The starting design is a 94-residue minibinder that lays its second and third helices against a mostly helical surface of a bacterial metal-sensing transcriptional repressor.

Target: MVQCCCKHKNIERSESEKKDLITRLNRVEGQIRGIKKMVEENIYCNDILIQTSAATAALNAFNRELLKQHLSSCVKEELEKGNDEVIAELVKTLEKMMK

Starting design: GGEPPEMSREEVEEIVERLREELRRKLAKHGLEAPESVVEVFREMLLIWKEKLKRQRGATEADAEKALEEYLDFIYVLINVYVEAAAARAAAAQ

In silico complex, binder last:
Amino acid sequence: MVQCCCKHKNIERSESEKKDLITRLNRVEGQIRGIKKMVEENIYCNDILIQTSAATAALNAFNRELLKQHLSSCVKEELEKGNDEVIAELVKTLEKMMK
Amino acid sequence: GGEPPEMSREEVEEIVERLREELRRKLAKHGLEAPESVVEVFREMLLIWKEKLKRQRGATEADAEKALEEYLDFIYVLINVYVEAAAARAAAAQ
Repeated sequence: MVQCCCKHKNIERSESEKKDLITRLNRVEGQIRGIKKMVEENIYCNDILIQTSAATAALNAFNRELLKQHLSSCVKEELEKGNDEVIAELVKTLEKMMK
Repeated sequence: GGEPPEMSREEVEEIVERLREELRRKLAKHGLEAPESVVEVFREMLLIWKEKLKRQRGATEADAEKALEEYLDFIYVLINVYVEAAAARAAAAQ
């Protein structure tokens, strides 16, 4: 019997899904690098905070995309098995992401 | 607006009814009925969002509207995933 893909389990992603997630992280990485440079150059604090806010928003967008992919993979498999309790777990995950 | 946006209970129920109808319509294509247990999860998710909006200081009305749209988009993805899974389960039982 194949093991459930939820909880503490590595999942398999398609190459397109992986590429999309990595592309989003590369953008955030560039934003962080820019923020580090602003700190090194003693840029006005308010301008740094604005850029940090933008990086935070980009990382939140990455989190939402990752969760949507999780819905289409592990969650869908659990729902196909009749394990509807996975939906309650999603609510808890969503609460953590929206804090 | 001067006061922070707050979603009323009536507004929550209006959105829940729209989500219920969307779920019902999609499941009906597969001969399935929408379980009330799933609709109750949608209500719970919206009540969580409503509570978080109420605690968010400094957010503009535009920020709140965008956050709601993104939250609903996630719920619609969940509806589609649920429908696909329920349909697959029903087909396997035939």

Binder helix 2 rests on target Ile87, Val91, Glu95 and Met98. Helix 3 covers a hydrophobic patch that includes target Leu67, Leu71 and Leu79, and forms salt bridges to target Arg64, Lys68, Lys76 and Asp84. All structures and binding effects here are computed, and would need confirming by experiment.

Q: So if I introduce Glu70Tyr, does predicted binding go down?

A: No, it holds steady. This helix 3 position trades a salt bridge with target Arg64 for packing against Arg64 and Met98, apparently an even exchange. Glu70 stays.

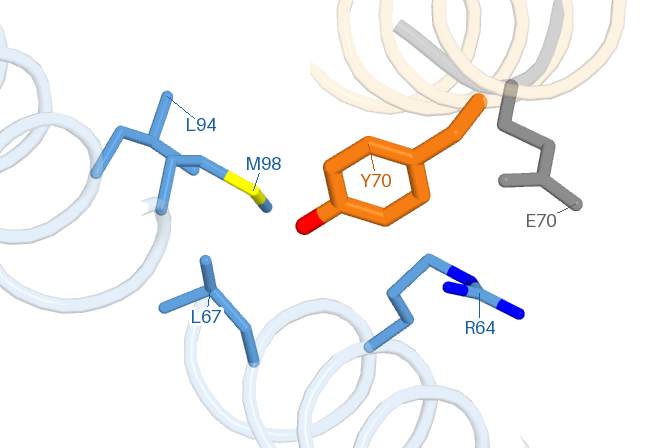
Glu70Tyr with target Arg64, Leu67, Leu94 and Met98, showing the old side chain in gray, the new one in orange and target residues in blue. The close-ups each come from a single predicted structure, whose polar contacts are dashed; some don't hold up in repeat predictions, and the text doesn't count them.

Q: Does Tyr82Asn compromise binding?

A: Yes, predicted binding suffers. On helix 3, Tyr82 lies against target Leu79 and Ile87. The variant cannot be placed reliably, but a small, polar asparagine would probably cover that hydrophobic pair poorly.

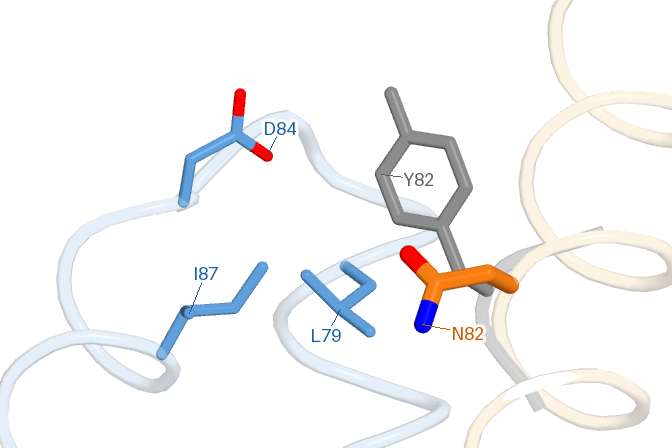
Tyr82Asn with target Leu79, Asp84 and Ile87.

Q: Compared with the best design so far, does Glu44Val with Tyr71Leu improve binding?

A: No, predicted binding declines. Glu44 on helix 2 only grazes target Val91, while Tyr71 on helix 3 meets target Met98. Losing the ring may matter, but the new contacts are uncertain and neither mutation is tested alone.

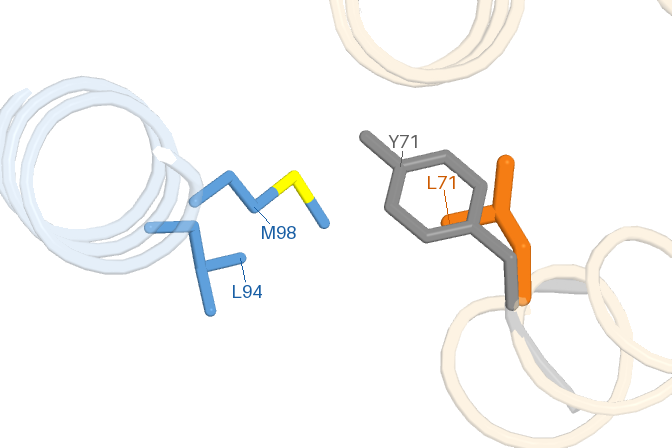
Tyr71Leu with target Leu94 and Met98.

Q: Do Leu78Tyr and Arg89Lys push affinity up or down?

A: Down, in the prediction. On helix 3, Leu78 touches target Leu71, while Arg89 hydrogen-bonds to the backbone of target Leu79 and pairs with Asp84. There is no dependable structure for the variant, though burying a hydroxyl or losing arginine's branched tip could each be costly.

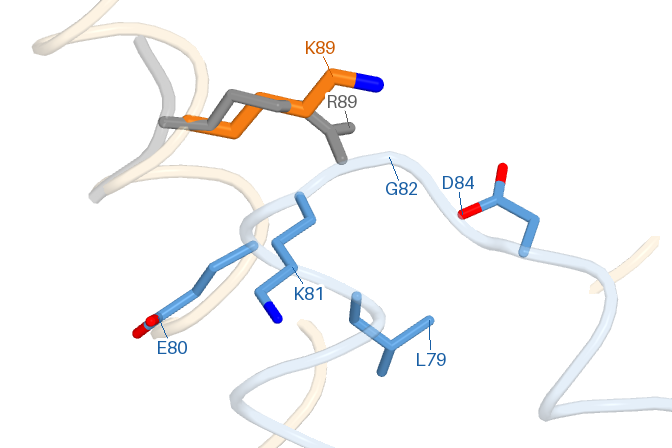
Arg89Lys with target Leu79, Glu80, Gly82 and Asp84.

Q: Does Val77Ile with Tyr82Asn weaken the interaction?

A: Yes, the modelled interaction weakens sharply. Val77 on helix 3 sits against target Lys68 and Leu71. The drop exceeds that of Tyr82Asn alone, hinting that isoleucine's extra bulk adds a penalty, though the new arrangement is unresolved.

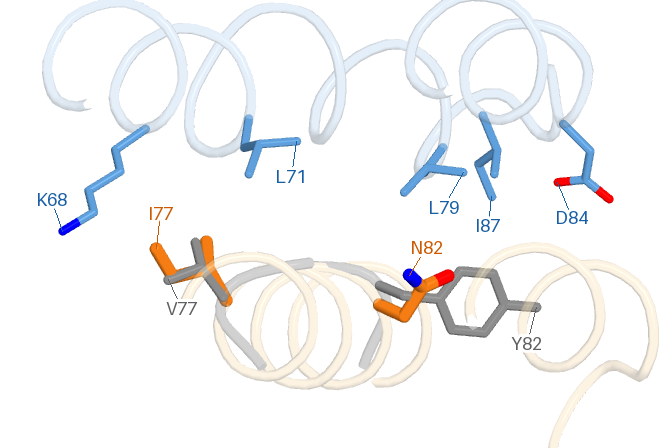
Val77Ile and Tyr82Asn with target Lys68, Leu71, Leu79 and Ile87.

Q: Do Leu78Ser and Ala85His make this binder stickier?

A: No, it is predicted to be far less sticky, with no clear placement. Serine may leave target Leu71 poorly covered, and histidine may crowd the spot where Ala85, on helix 3, meets target Leu79 and Glu80. The starting design remains the best design so far.

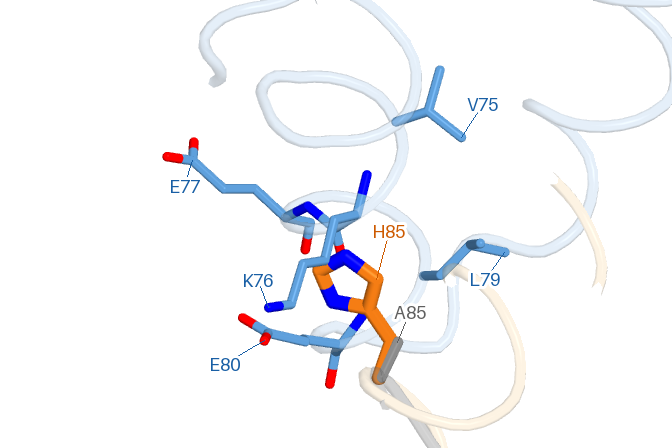
Ala85His laid onto the earlier design's pose, with target Lys76, Leu79 and Glu80.

Q: If I introduce Lys52Trp, does predicted binding go down?

A: No, it goes up a great deal. Lys52 on helix 2 touches target Glu95 and Met98 and hydrogen-bonds to the Glu95 backbone. Tryptophan keeps only Met98, whose flexible, sulfur-containing side chain plausibly suits a broad aromatic ring.

Neighboring binder residues gain too: Glu44 settles against target Val91, Ile48 reaches Met98, and Arg55 hydrogen-bonds to the Met98 backbone. Trp52 is carried forward.

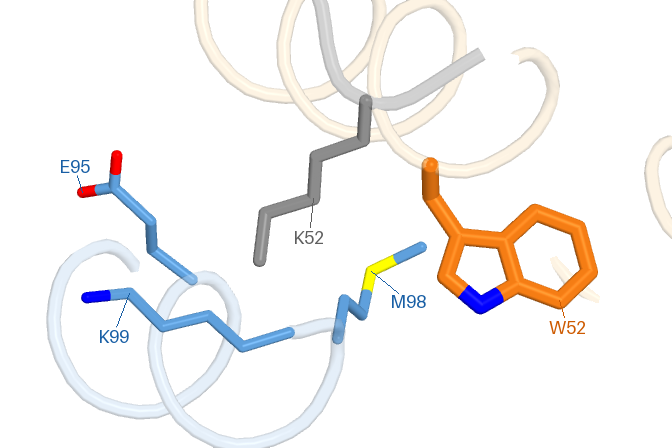
Lys52Trp with target Glu95, Met98 and Lys99.

Q: Does adding Trp49Ile and Leu78Phe compromise binding?

A: It doesn't; predicted binding strengthens. Ile49 on helix 2 preserves the contact with target Met98. Phe78 keeps leucine's contacts with target Leu71 and Leu90 and adds Ile87, so it may fill that hydrophobic patch better.

Elsewhere, binder Met45 reaches target Leu90, while binder Glu70 leans on target Arg64 and Tyr71 hydrogen-bonds to it. Both mutations are kept, though their contributions cannot be separated.

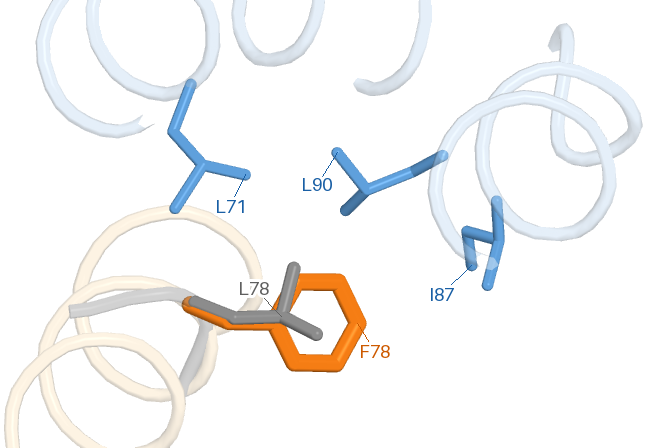
Leu78Phe with target Leu71, Ile87 and Leu90.

Q: Does the Phe74Ile variant bind better than the best design so far?

A: Yes, computed binding improves. On helix 3, Phe74 touches target Leu67, Lys68, Leu71 and Leu90, whereas isoleucine meets Arg64, Leu67 and Lys68. Binder Ile48 gains target Leu94 as Tyr71 loses it, and binder Val77 gains target Lys68. The smaller hydrophobic side chain may fit more comfortably beside Phe78, one turn away. Ile74 is kept.

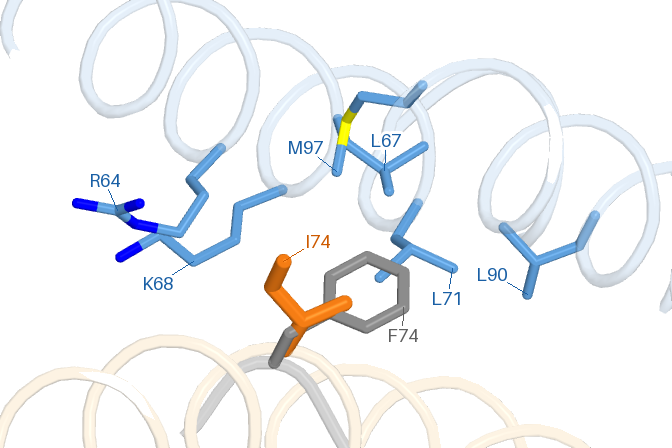
Phe74Ile with target Arg64, Leu67, Lys68, Leu71 and Leu90.

Q: Do the reversions Trp52Lys and Phe78Leu push predicted affinity up or down?

A: Down. Lys52 still touches target Met98, but Leu78 falls short of target Ile87. Binder Met45 loses target Leu90 and Val91, and Arg55 loses its hydrogen bond to the target backbone. One or both rings seem to help seat their neighbors, and both stay.

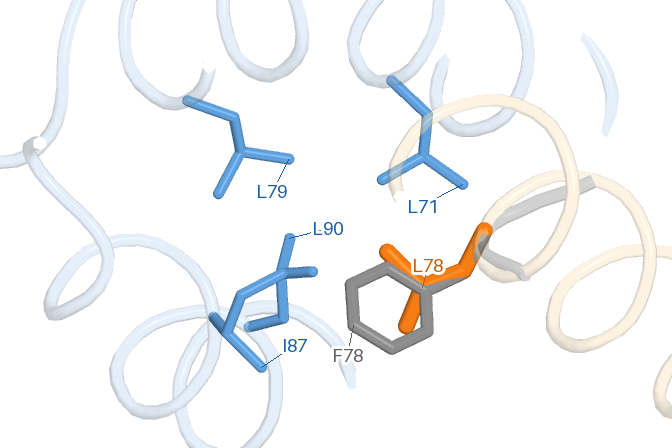
Phe78Leu with target Leu71, Leu79, Ile87 and Leu90.

Q: Does Leu46Met weaken the interaction?

A: No, the modelled interaction is essentially unaffected. Neither side chain at this helix 2 position makes lasting contact with the target. Binder Ile48 loses target Leu94 at no evident cost, and Leu46 stays.

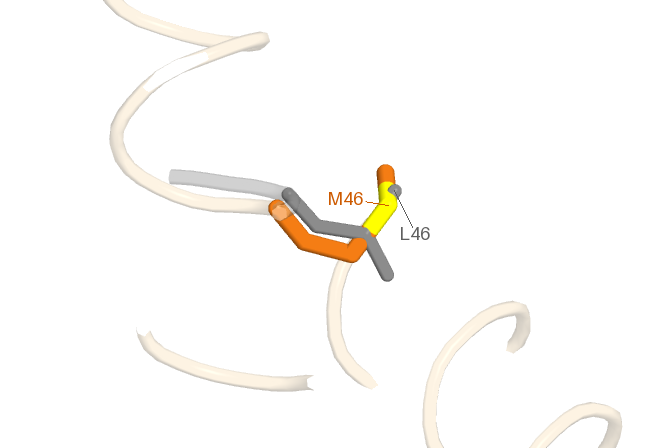
Leu46Met, with no target residue close enough to draw.

Q: Do Phe78Leu and Arg89Ala make the binder stickier?

A: No, it is expected to be less sticky. Leu78 again misses target Ile87. Arg89, which by now rests against target Glu80 and Gly82, becomes an alanine that just brushes Glu80. On helix 2, Met45 loses target Leu90 and Val91, and Ile48 swaps target Met98 for Val91. Thinner packing is a likely cause, and neither mutation is kept.

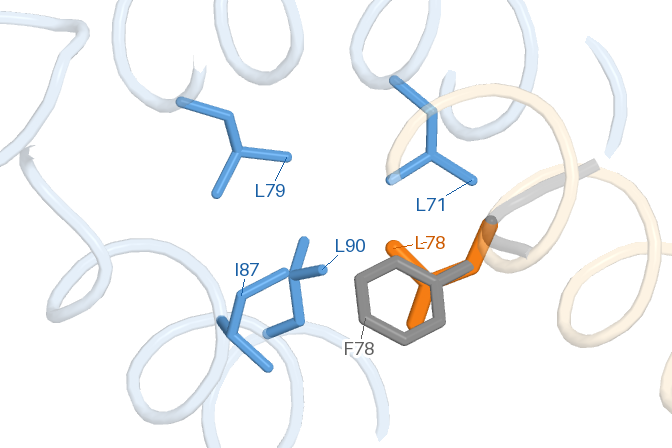
Phe78Leu beside target Leu71, Leu79, Ile87 and Leu90.

Q: If I introduce Ala59Trp, does predicted binding drop?

A: No, it holds steady. The position lies in a binder loop, where neither alanine nor the much larger tryptophan engages the target consistently. Ala59 stays.

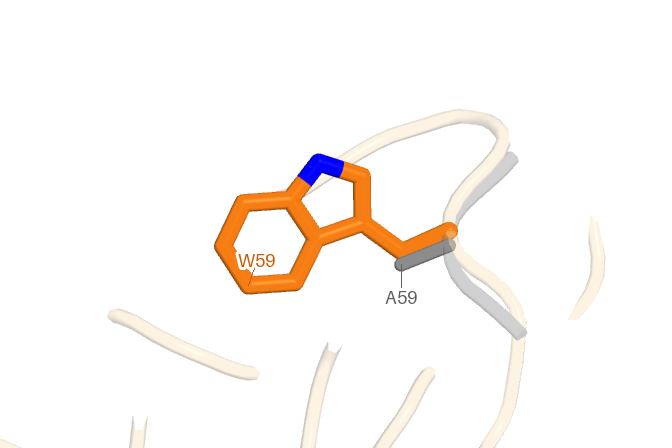
Ala59Trp, with no target residue near enough to show.

Q: Does Asp73Glu with Phe78Gln compromise binding?

A: Yes, predicted binding is badly compromised. Glu73 preserves the helix 3 salt bridge to target Lys68. Gln78 loses target Ile87 and brings a polar amide to Leu71 and Leu90, while binder Met45 also loses Leu90. That mismatch looks the likelier cause, although the mutations come together. Both are dropped.

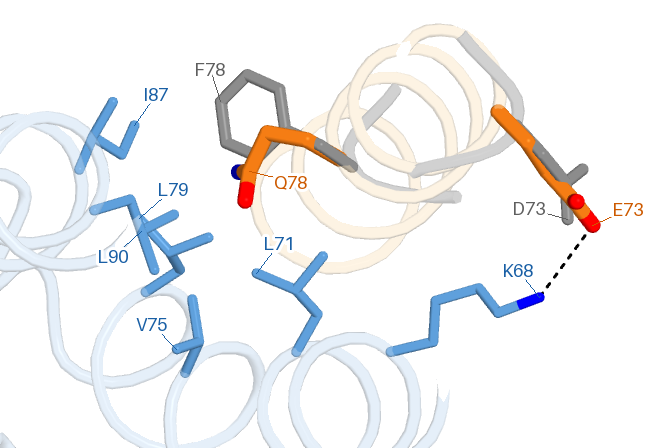
Phe78Gln and Asp73Glu with target Lys68, Leu71, Ile87 and Leu90.

Q: Does Ala85Leu push computed affinity up or down?

A: Down, and steeply. Leucine keeps target Leu79 and Glu80 and adds Lys76, but other helix 3 contacts disappear: Phe78 with target Leu90, Val81 with Leu71, and Tyr82 with Ile87. The larger side chain probably props the helix away from the target. Ala85 stays.

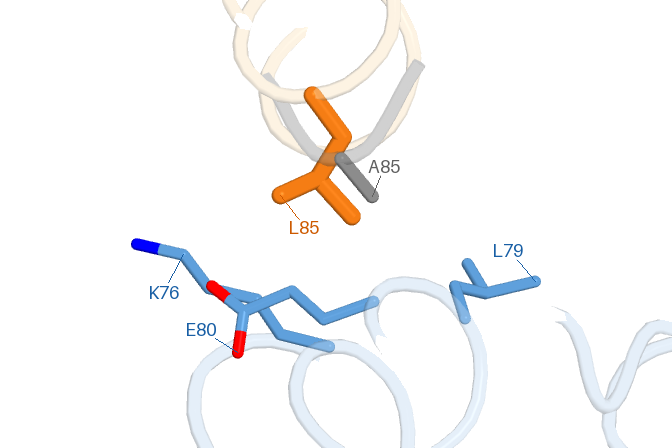
Ala85Leu with target Lys76, Leu79 and Glu80.

Q: Does Ile49Thr weaken the interaction?

A: Yes, the predicted interaction weakens. Threonine still touches target Met98, while binder Tyr71 trades target Met97 for Leu94. A smaller, more polar side chain is presumably a poorer partner for methionine, and Ile49 stays.

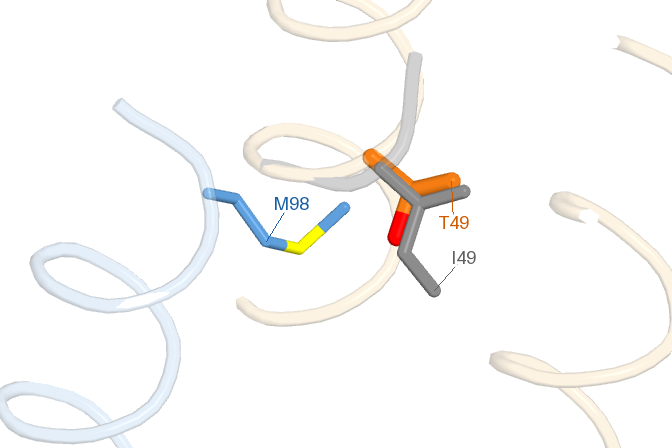
Ile49Thr with target Met98.

The best design overall carries Trp49Ile, Lys52Trp, Phe74Ile and Leu78Phe. It has a confidently modelled interface and is predicted to bind far better than the start.

Final design: GGEPPEMSREEVEEIVERLREELRRKLAKHGLEAPESVVEVFREMLLIIKEWLKRQRGATEADAEKALEEYLDIIYVFINVYVEAAAARAAAAQ

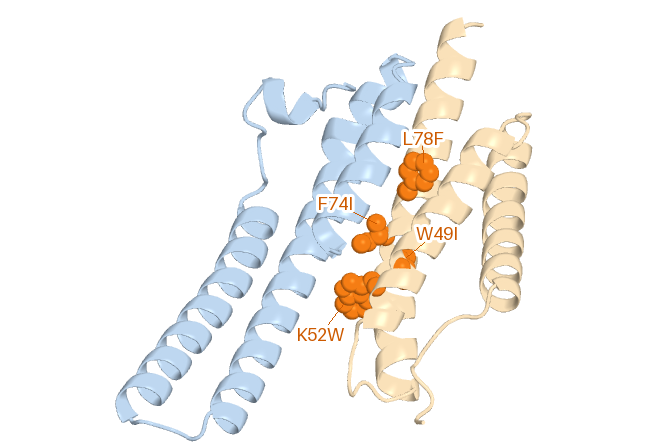
The final complex, with the target in pale blue, the binder in pale orange and side chains that differ from the start as orange spheres.

Against this target, the predictions favor two helices with well-fitted hydrophobic faces. On binder helix 2, that means an aromatic Trp52 joining Ile48 and Ile49 around target Met98, with Met45 covering target Leu90, Val91 and Leu94. On helix 3, it means a compact Ile74, Phe78 across target Leu71, Ile87 and Leu90, Tyr82 against Ile87, and a small Ala85.

Around that core, the favored design keeps acidic Glu70, Asp73 and Glu84 opposite target Arg64, Lys68 and Lys76, although tyrosine does about as well at position 70. It also retains Arg89, whose role is never tested alone. The mutations at binder positions 46 and 59, away from the target, bring no predicted gain. The predictions argue against bulk at binder position 85, small polar side chains at 49 and 82, and probably any polar group at 78.